# A minibinder for a Lactobacillus alcohol dehydrogenase-like protein

The binder covers a largely hydrophobic surface formed by both ends of the target chain: a strand near each terminus, the loops beside them and the adjoining helices. The target is an alcohol dehydrogenase-like C-terminal domain-containing protein from Lactobacillus, and the sequence shown may be one domain of it.

Target sequence: MPPLVIPIPKGVKDEEAVALIGGGDVALTFLKLLRKSSPKQIIIYGANSVTGLILMQLLTNLTKLSIVPMTTKASQKYLNDKISEYGIRISKHMEKIPSTVVDIAGNGVTRELMEHVRSGDKVYSIAQNNLRGVQFISKPSFPNDYRTLLQLIAKKQLFIPIGEVLSIDNIKSAIDYLSSHHSRGRILLSFEK

The starting minibinder has 63 residues, with two strands that pair with the target's strands, followed by three helices.

Starting sequence: MITVFIIVKNPFGIPIYIIARKERLKKINLKKLKKRLEKILKDEGFKKLPDQIINFLEEAAKQ

All structures and outcomes here are computed predictions of the interface, not measurements. Each mutant carries one or more swaps in the binder and is compared with the reference, the best design up to that point.

## I19Y

For binding to the target, I19Y is predicted to be beneficial. On the binder's second strand, isoleucine lies against target D14, E15, V18 and L188. Tyrosine keeps V18 and L188, reaches V165 and hydrogen-bonds to S190, while backbone pairing extends from target L189 to F191. A ring with a polar tip seems to suit this partly polar site. The mutant becomes the reference.

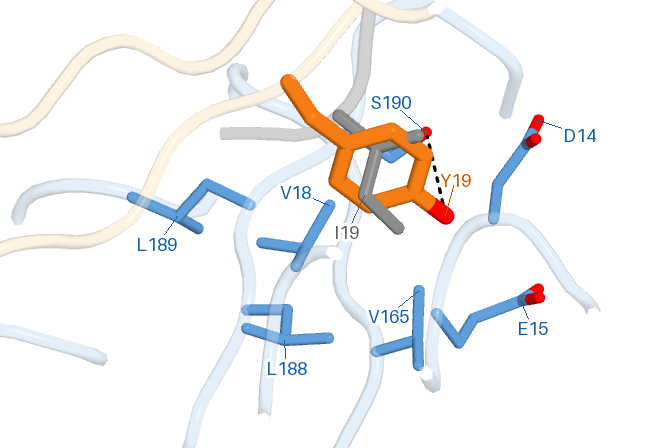
I19Y beside target V18, V165, L188 and S190, with the old side chain gray, the new one orange and target residues blue. In every panel, a dashed line is a polar contact in that particular model; a bond that most other predictions lack is treated as absent in the text.

## F5A/F56N

The predicted call on F5A/F56N is that it enhances binding. On the first strand, alanine gives up phenylalanine's contacts with target I6, A17 and I21 but keeps V18 and the backbone bond to L4. In the third helix, asparagine only grazes the target's N-terminus, where phenylalanine rested on target M1. Less bulk may let the binder settle better, though the contacts do not establish this. Both swaps are carried forward.

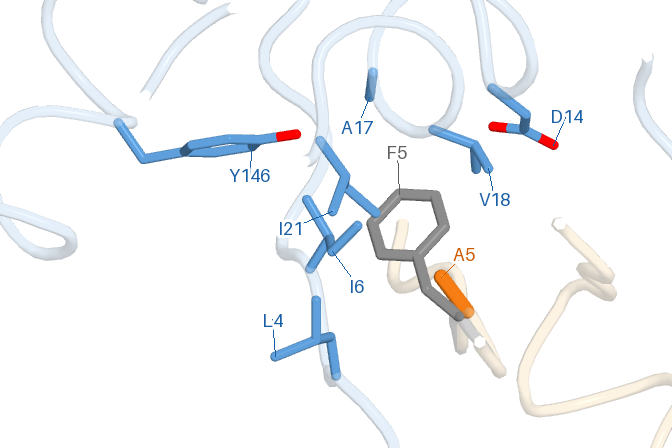
F5A among target L4, I6, A17, V18 and I21.

## Y19I/L37W

Our calculations indicate that Y19I/L37W strongly disfavors complex formation. Isoleucine keeps the strand pairing but no longer reaches target V165. In the second helix, tryptophan meets target I168 and I171, which leucine hardly reached, and hydrogen-bonds to the I168 backbone. Despite these additions the pair is dropped, and the loss cannot be divided between the swaps.

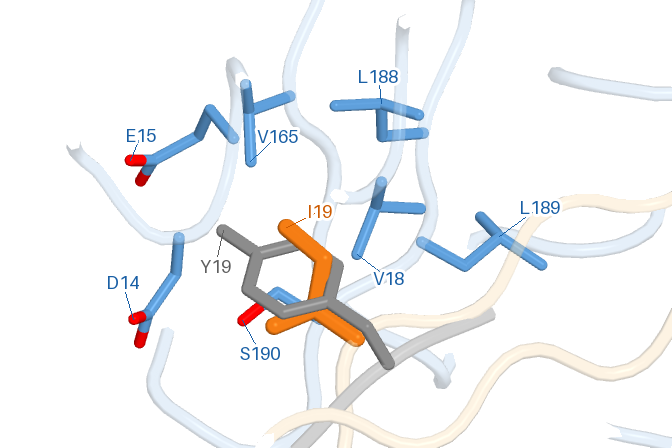
Y19I with target V18, V165, L188 and S190.

## A5Y/N56Y

Introduced into the reference, A5Y/N56Y produces a predicted loss in binding. Binder Y5 spreads across target L4, I6, I8, A17, V18 and I21, and binder Y56 meets target P3 and hydrogen-bonds to the target M1 backbone. Restoring rings at both positions adds contacts, but may crowd the interface. Neither is kept.

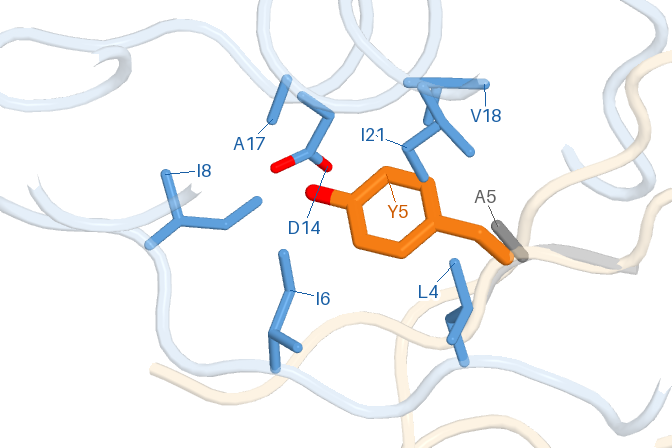
A5Y with target L4, I6, I8, A17, V18 and I21.

## A20K

The A20K mutant is predicted to bind more weakly than the reference. Both side chains touch target F191 from the second strand, but lysine gains no salt bridge, and binder R24 loses its packing against target E192. An unpaired charge is probably a poor neighbour for the aromatic ring. Alanine stays.

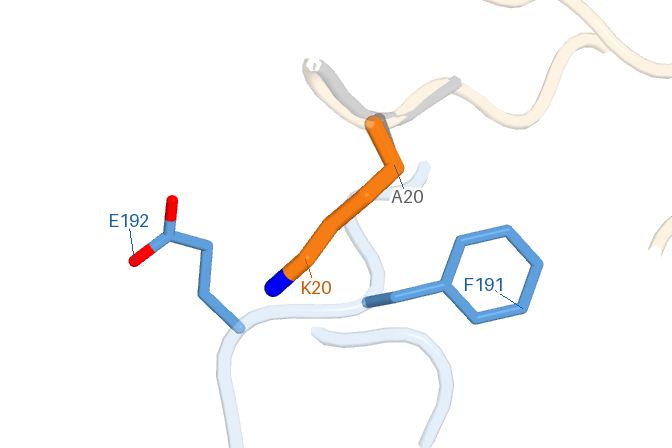
A20K next to target F191 and E192.

## R36Y/Q63V

In the R36Y/Q63V mutant, predicted recognition of the target is intact. Tyrosine in the second helix trades arginine's salt bridge with target D169 for a hydrogen bond to that residue's backbone. At the binder's C-terminus, valine touches target V5 as glutamine does. These look like roughly even exchanges, and the reference stands.

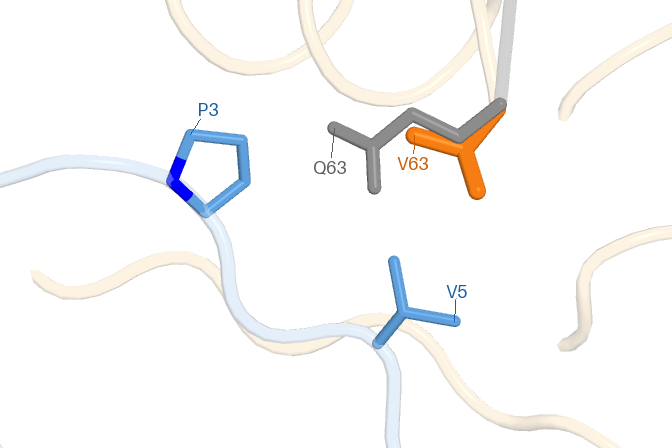
Q63V near target P3 and V5.

## I2Y/A20S

For binding to the target, I2Y/A20S is predicted to be very harmful. Tyrosine on the first strand lies against target V5 and P7, which isoleucine only brushes. Serine stays on target F191 and adds a hydrogen bond to E192, while binder Q63 leaves target V5. These contacts do not explain so large a drop, and both swaps are discarded.

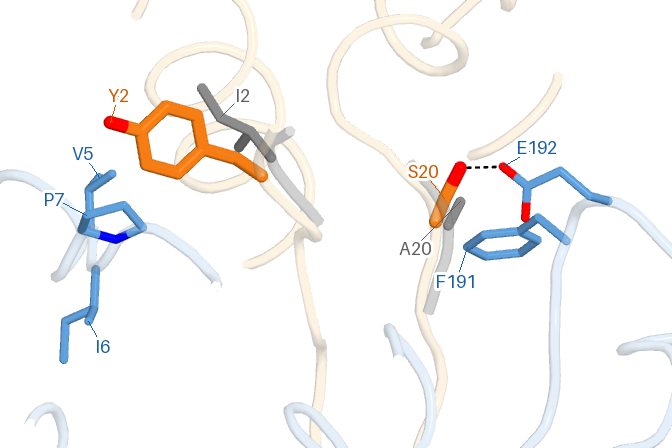
I2Y and A20S with target V5, P7, F191 and E192.

## D43H/N56K

The predicted call on D43H/N56K is that it does essentially nothing to binding. The binder's loop residue D43 is only loosely near target K172 in this reference, and histidine finds no lasting partner. Lysine adds a hydrogen bond to the target M1 backbone. Both positions are peripheral, which may explain the indifference. Neither swap is adopted.

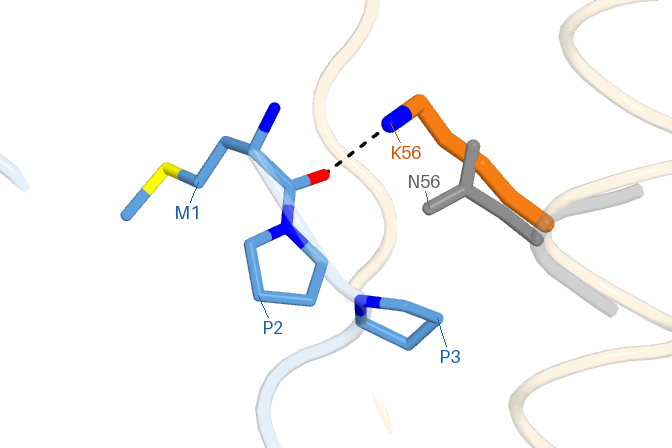
N56K beside target M1, P2 and P3.

## R24H/D43K

Our calculations indicate that R24H/D43K strongly disfavors complex formation. In the first helix, histidine loses arginine's hydrogen bond to the target F191 backbone and bonds to E192 instead. Binder K43 has no persistent contact and brings a positive charge near target K172. Shorter reach or charge repulsion could be responsible, and the reference is unchanged.

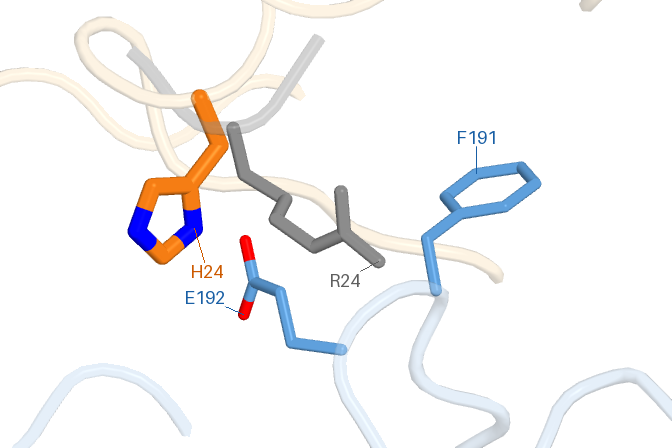
R24H with target F191 and E192.

## A60R

Introduced into the reference, A60R produces a large predicted loss in binding. This third-helix position touches target P3 before and after, but binder M1 and T3 lose their backbone bonds to target I8 and I6. The long arginine probably lacks room and disturbs the pairing of the first strand. Alanine is retained.

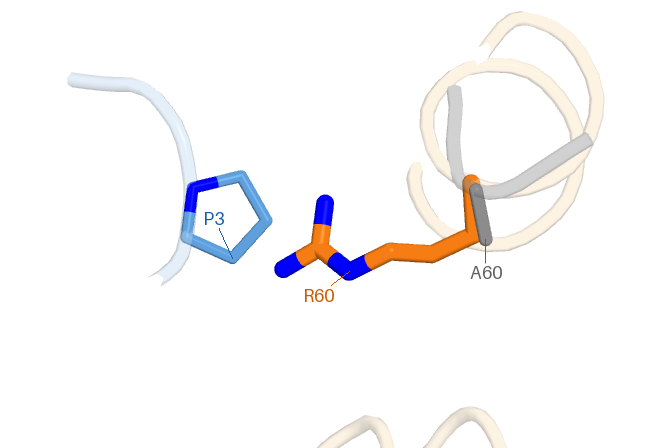
A60R against target P3.

## A5Y/R21H

The A5Y/R21H mutant is predicted to bind more weakly than the reference. Tyrosine again adds contacts, with target L4, I6 and I21, while binder I7 loses target I21. On the second strand, histidine reduces arginine's salt bridge with target D14 to a hydrogen bond. Both mutants carrying A5Y fare worse, though each includes another swap. This pair is also dropped.

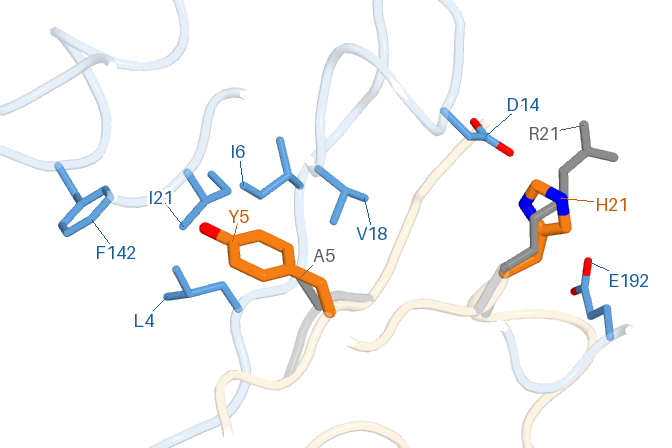
A5Y and R21H with target L4, I6, D14, V18, I21 and E192.

## I14Q/I16L

In the I14Q/I16L mutant, predicted recognition of the target is better. Both positions lie on the second strand, facing a target helix. Glutamine keeps isoleucine's contact with target L178 and adds a hydrogen bond to its backbone. Leucine touches target I171 as well as I175. The polar bond and the wider hydrophobic fit may both contribute, and this mutant becomes the reference.

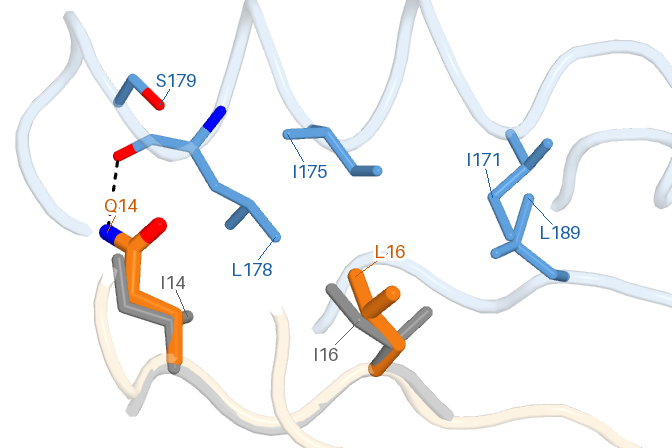
I14Q and I16L with target I171, I175 and L178.

## L16A/R21A

For binding to the target, L16A/R21A is predicted to be very harmful. Binder A16 falls short of target I171 and I175, and binder A21 loses both the salt bridge with target D14 and the contacts with E192. Binder Q14 also loses its hydrogen bond to target L178. Trimming both side chains likely loosens the second strand, so L16 and R21 stay.

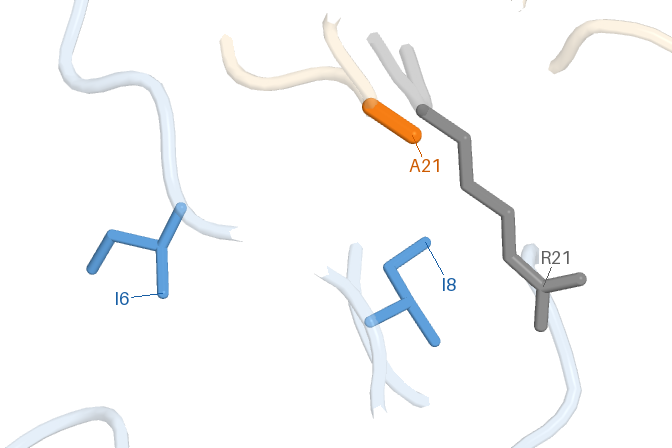
R21A near target I6 and I8, with the old binder laid onto the new pose.

## A5M/E59R

The predicted call on A5M/E59R is that binding is about unchanged. Methionine adds contacts with target L4 and I21, while binder I7 and Y17 lose that same I21, so the packing may simply be redistributed. In the third helix, arginine keeps glutamate's contact with target P3 and adds P2. The reference stands.

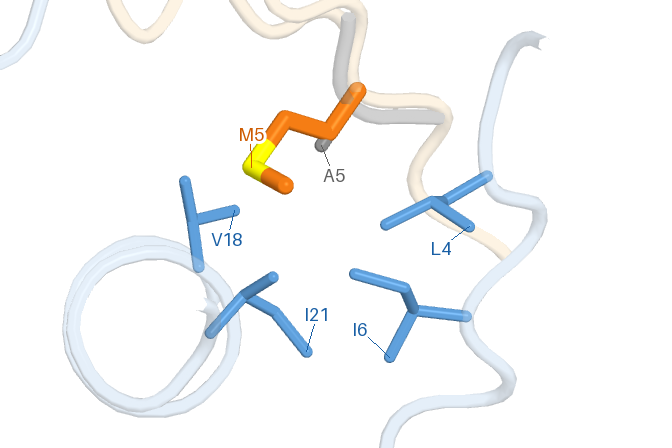
A5M among target L4, I6, V18 and I21.

## I6W/L41A

Our calculations indicate that I6W/L41A strongly disfavors complex formation. Tryptophan on the first strand keeps target P3 and reaches F191. Alanine, in the loop after the second helix, loses leucine's hold on target I171 and K172, and binder F46 also leaves K172. A gap there or crowding by tryptophan could explain the result. Neither swap is kept.

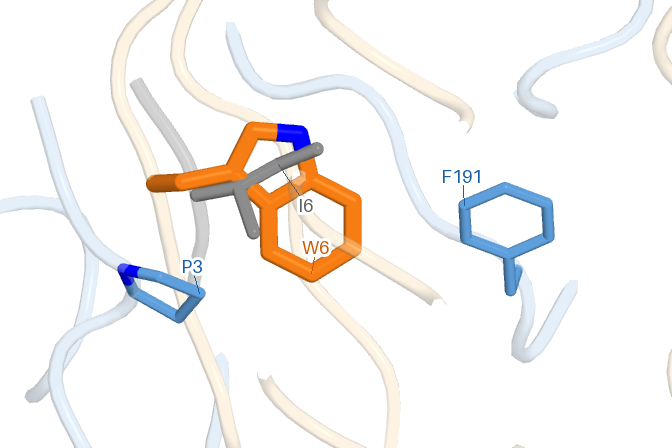
I6W with target P3 and F191.

## I6G/Q63W

Introduced into the reference, I6G/Q63W produces a large predicted loss in binding. Glycine gives up the contact with target P3, while tryptophan lies on target V5 as glutamine does. The first strand appears to slip, with binder I2 replacing T3 as the backbone partner of target I6. Flexible glycine could destabilize the strand, or the bulky ring could displace it. The mutant is set aside.

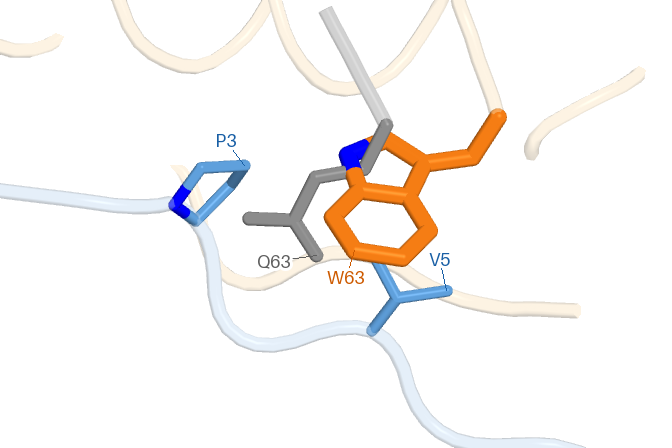
Q63W beside target P3 and V5.

## Y19I/A20L

The Y19I/A20L mutant is predicted to bind about as strongly as the reference. Isoleucine loses tyrosine's contacts with target V165 and L188 and its hydrogen bond to S190, and binder R21 loses its salt bridge with target D14. Leucine offers target F191 a larger hydrophobic surface than alanine, which may compensate. The reference is unchanged.

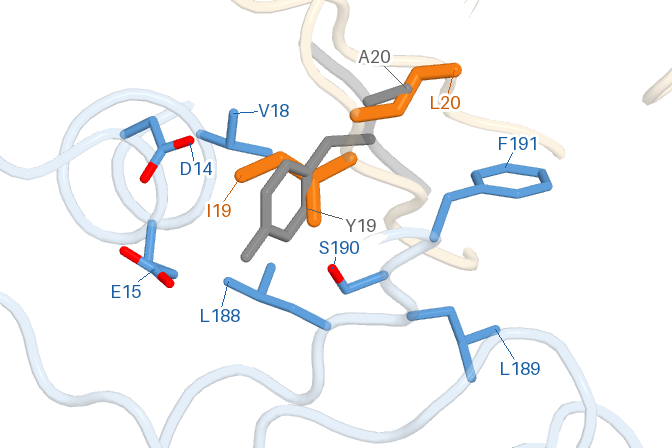
Y19I and A20L with target V18, L188, S190 and F191.

## Y19I

In the Y19I mutant, predicted recognition of the target is far poorer. Target V165, L188 and the S190 hydrogen bond are lost again, and binder M1 and T3 come unpaired from target I8 and I6. This single swap confirms the predicted value of tyrosine, which stays. It also implies that A20L offsets the loss in the preceding mutant, although A20L is never tested alone.

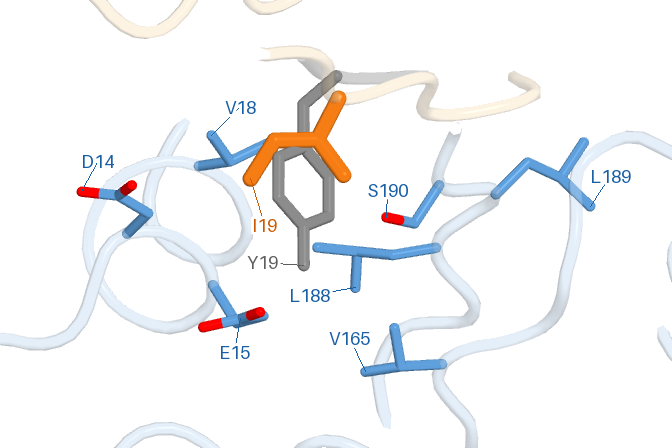
Y19I with target V18, V165, L188 and S190.

## The final design

The best design overall is the I14Q/I16L mutant, carrying F5A/I14Q/I16L/I19Y/F56N relative to the start. It is predicted to bind far better than the starting design, and its modelled interface is confident.

Final sequence: MITVAIIVKNPFGQPLYIYARKERLKKINLKKLKKRLEKILKDEGFKKLPDQIINNLEEAAKQ

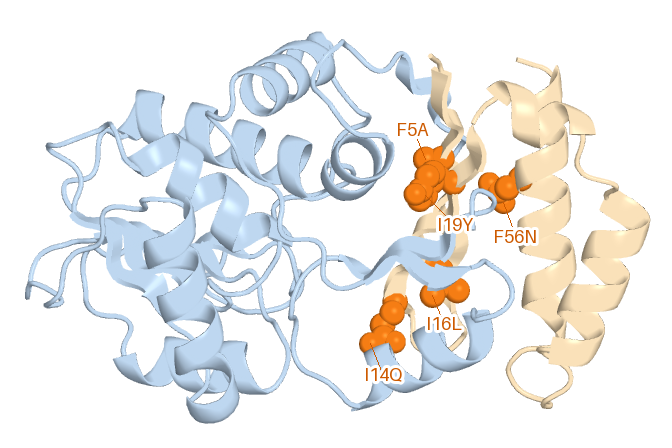
The whole final complex, with the target pale blue, the binder pale orange and side chains that differ from the start as orange spheres.

## What this target wants from a binder

The predictions favor backbone pairing at both ends of the target: binder M1, T3 and A5 with target I8, I6 and L4, and binder Y17 and Y19 with target L189 and F191. The clearest side-chain preference is tyrosine over isoleucine at binder position 19, reaching target V165 and L188 and hydrogen-bonding to S190. Binder position 60, against target P3, favors small alanine over arginine. Binder position 20, against target F191, favors alanine over lysine and may welcome leucine.

Evidence from paired swaps is less certain. It favors hydrophobic side chains at binder positions 16 and 41 to cover target I171 and its helix, and glutamine at 14 to bond to the target L178 backbone. Arginines at binder 21 and 24 suit the acidic target residues D14 and E192. Binder position 5 does well with alanine and appears to tolerate methionine, while isoleucine remains the safest choice at 6.

The predictions argue against aromatic bulk at binder position 5, long charged side chains at 20 and 60, trimming the hydrophobic anchors, and anything that disturbs the first strand's pairing. Extra contacts alone are a poor guide, since several mutants gain them and are still predicted to bind worse.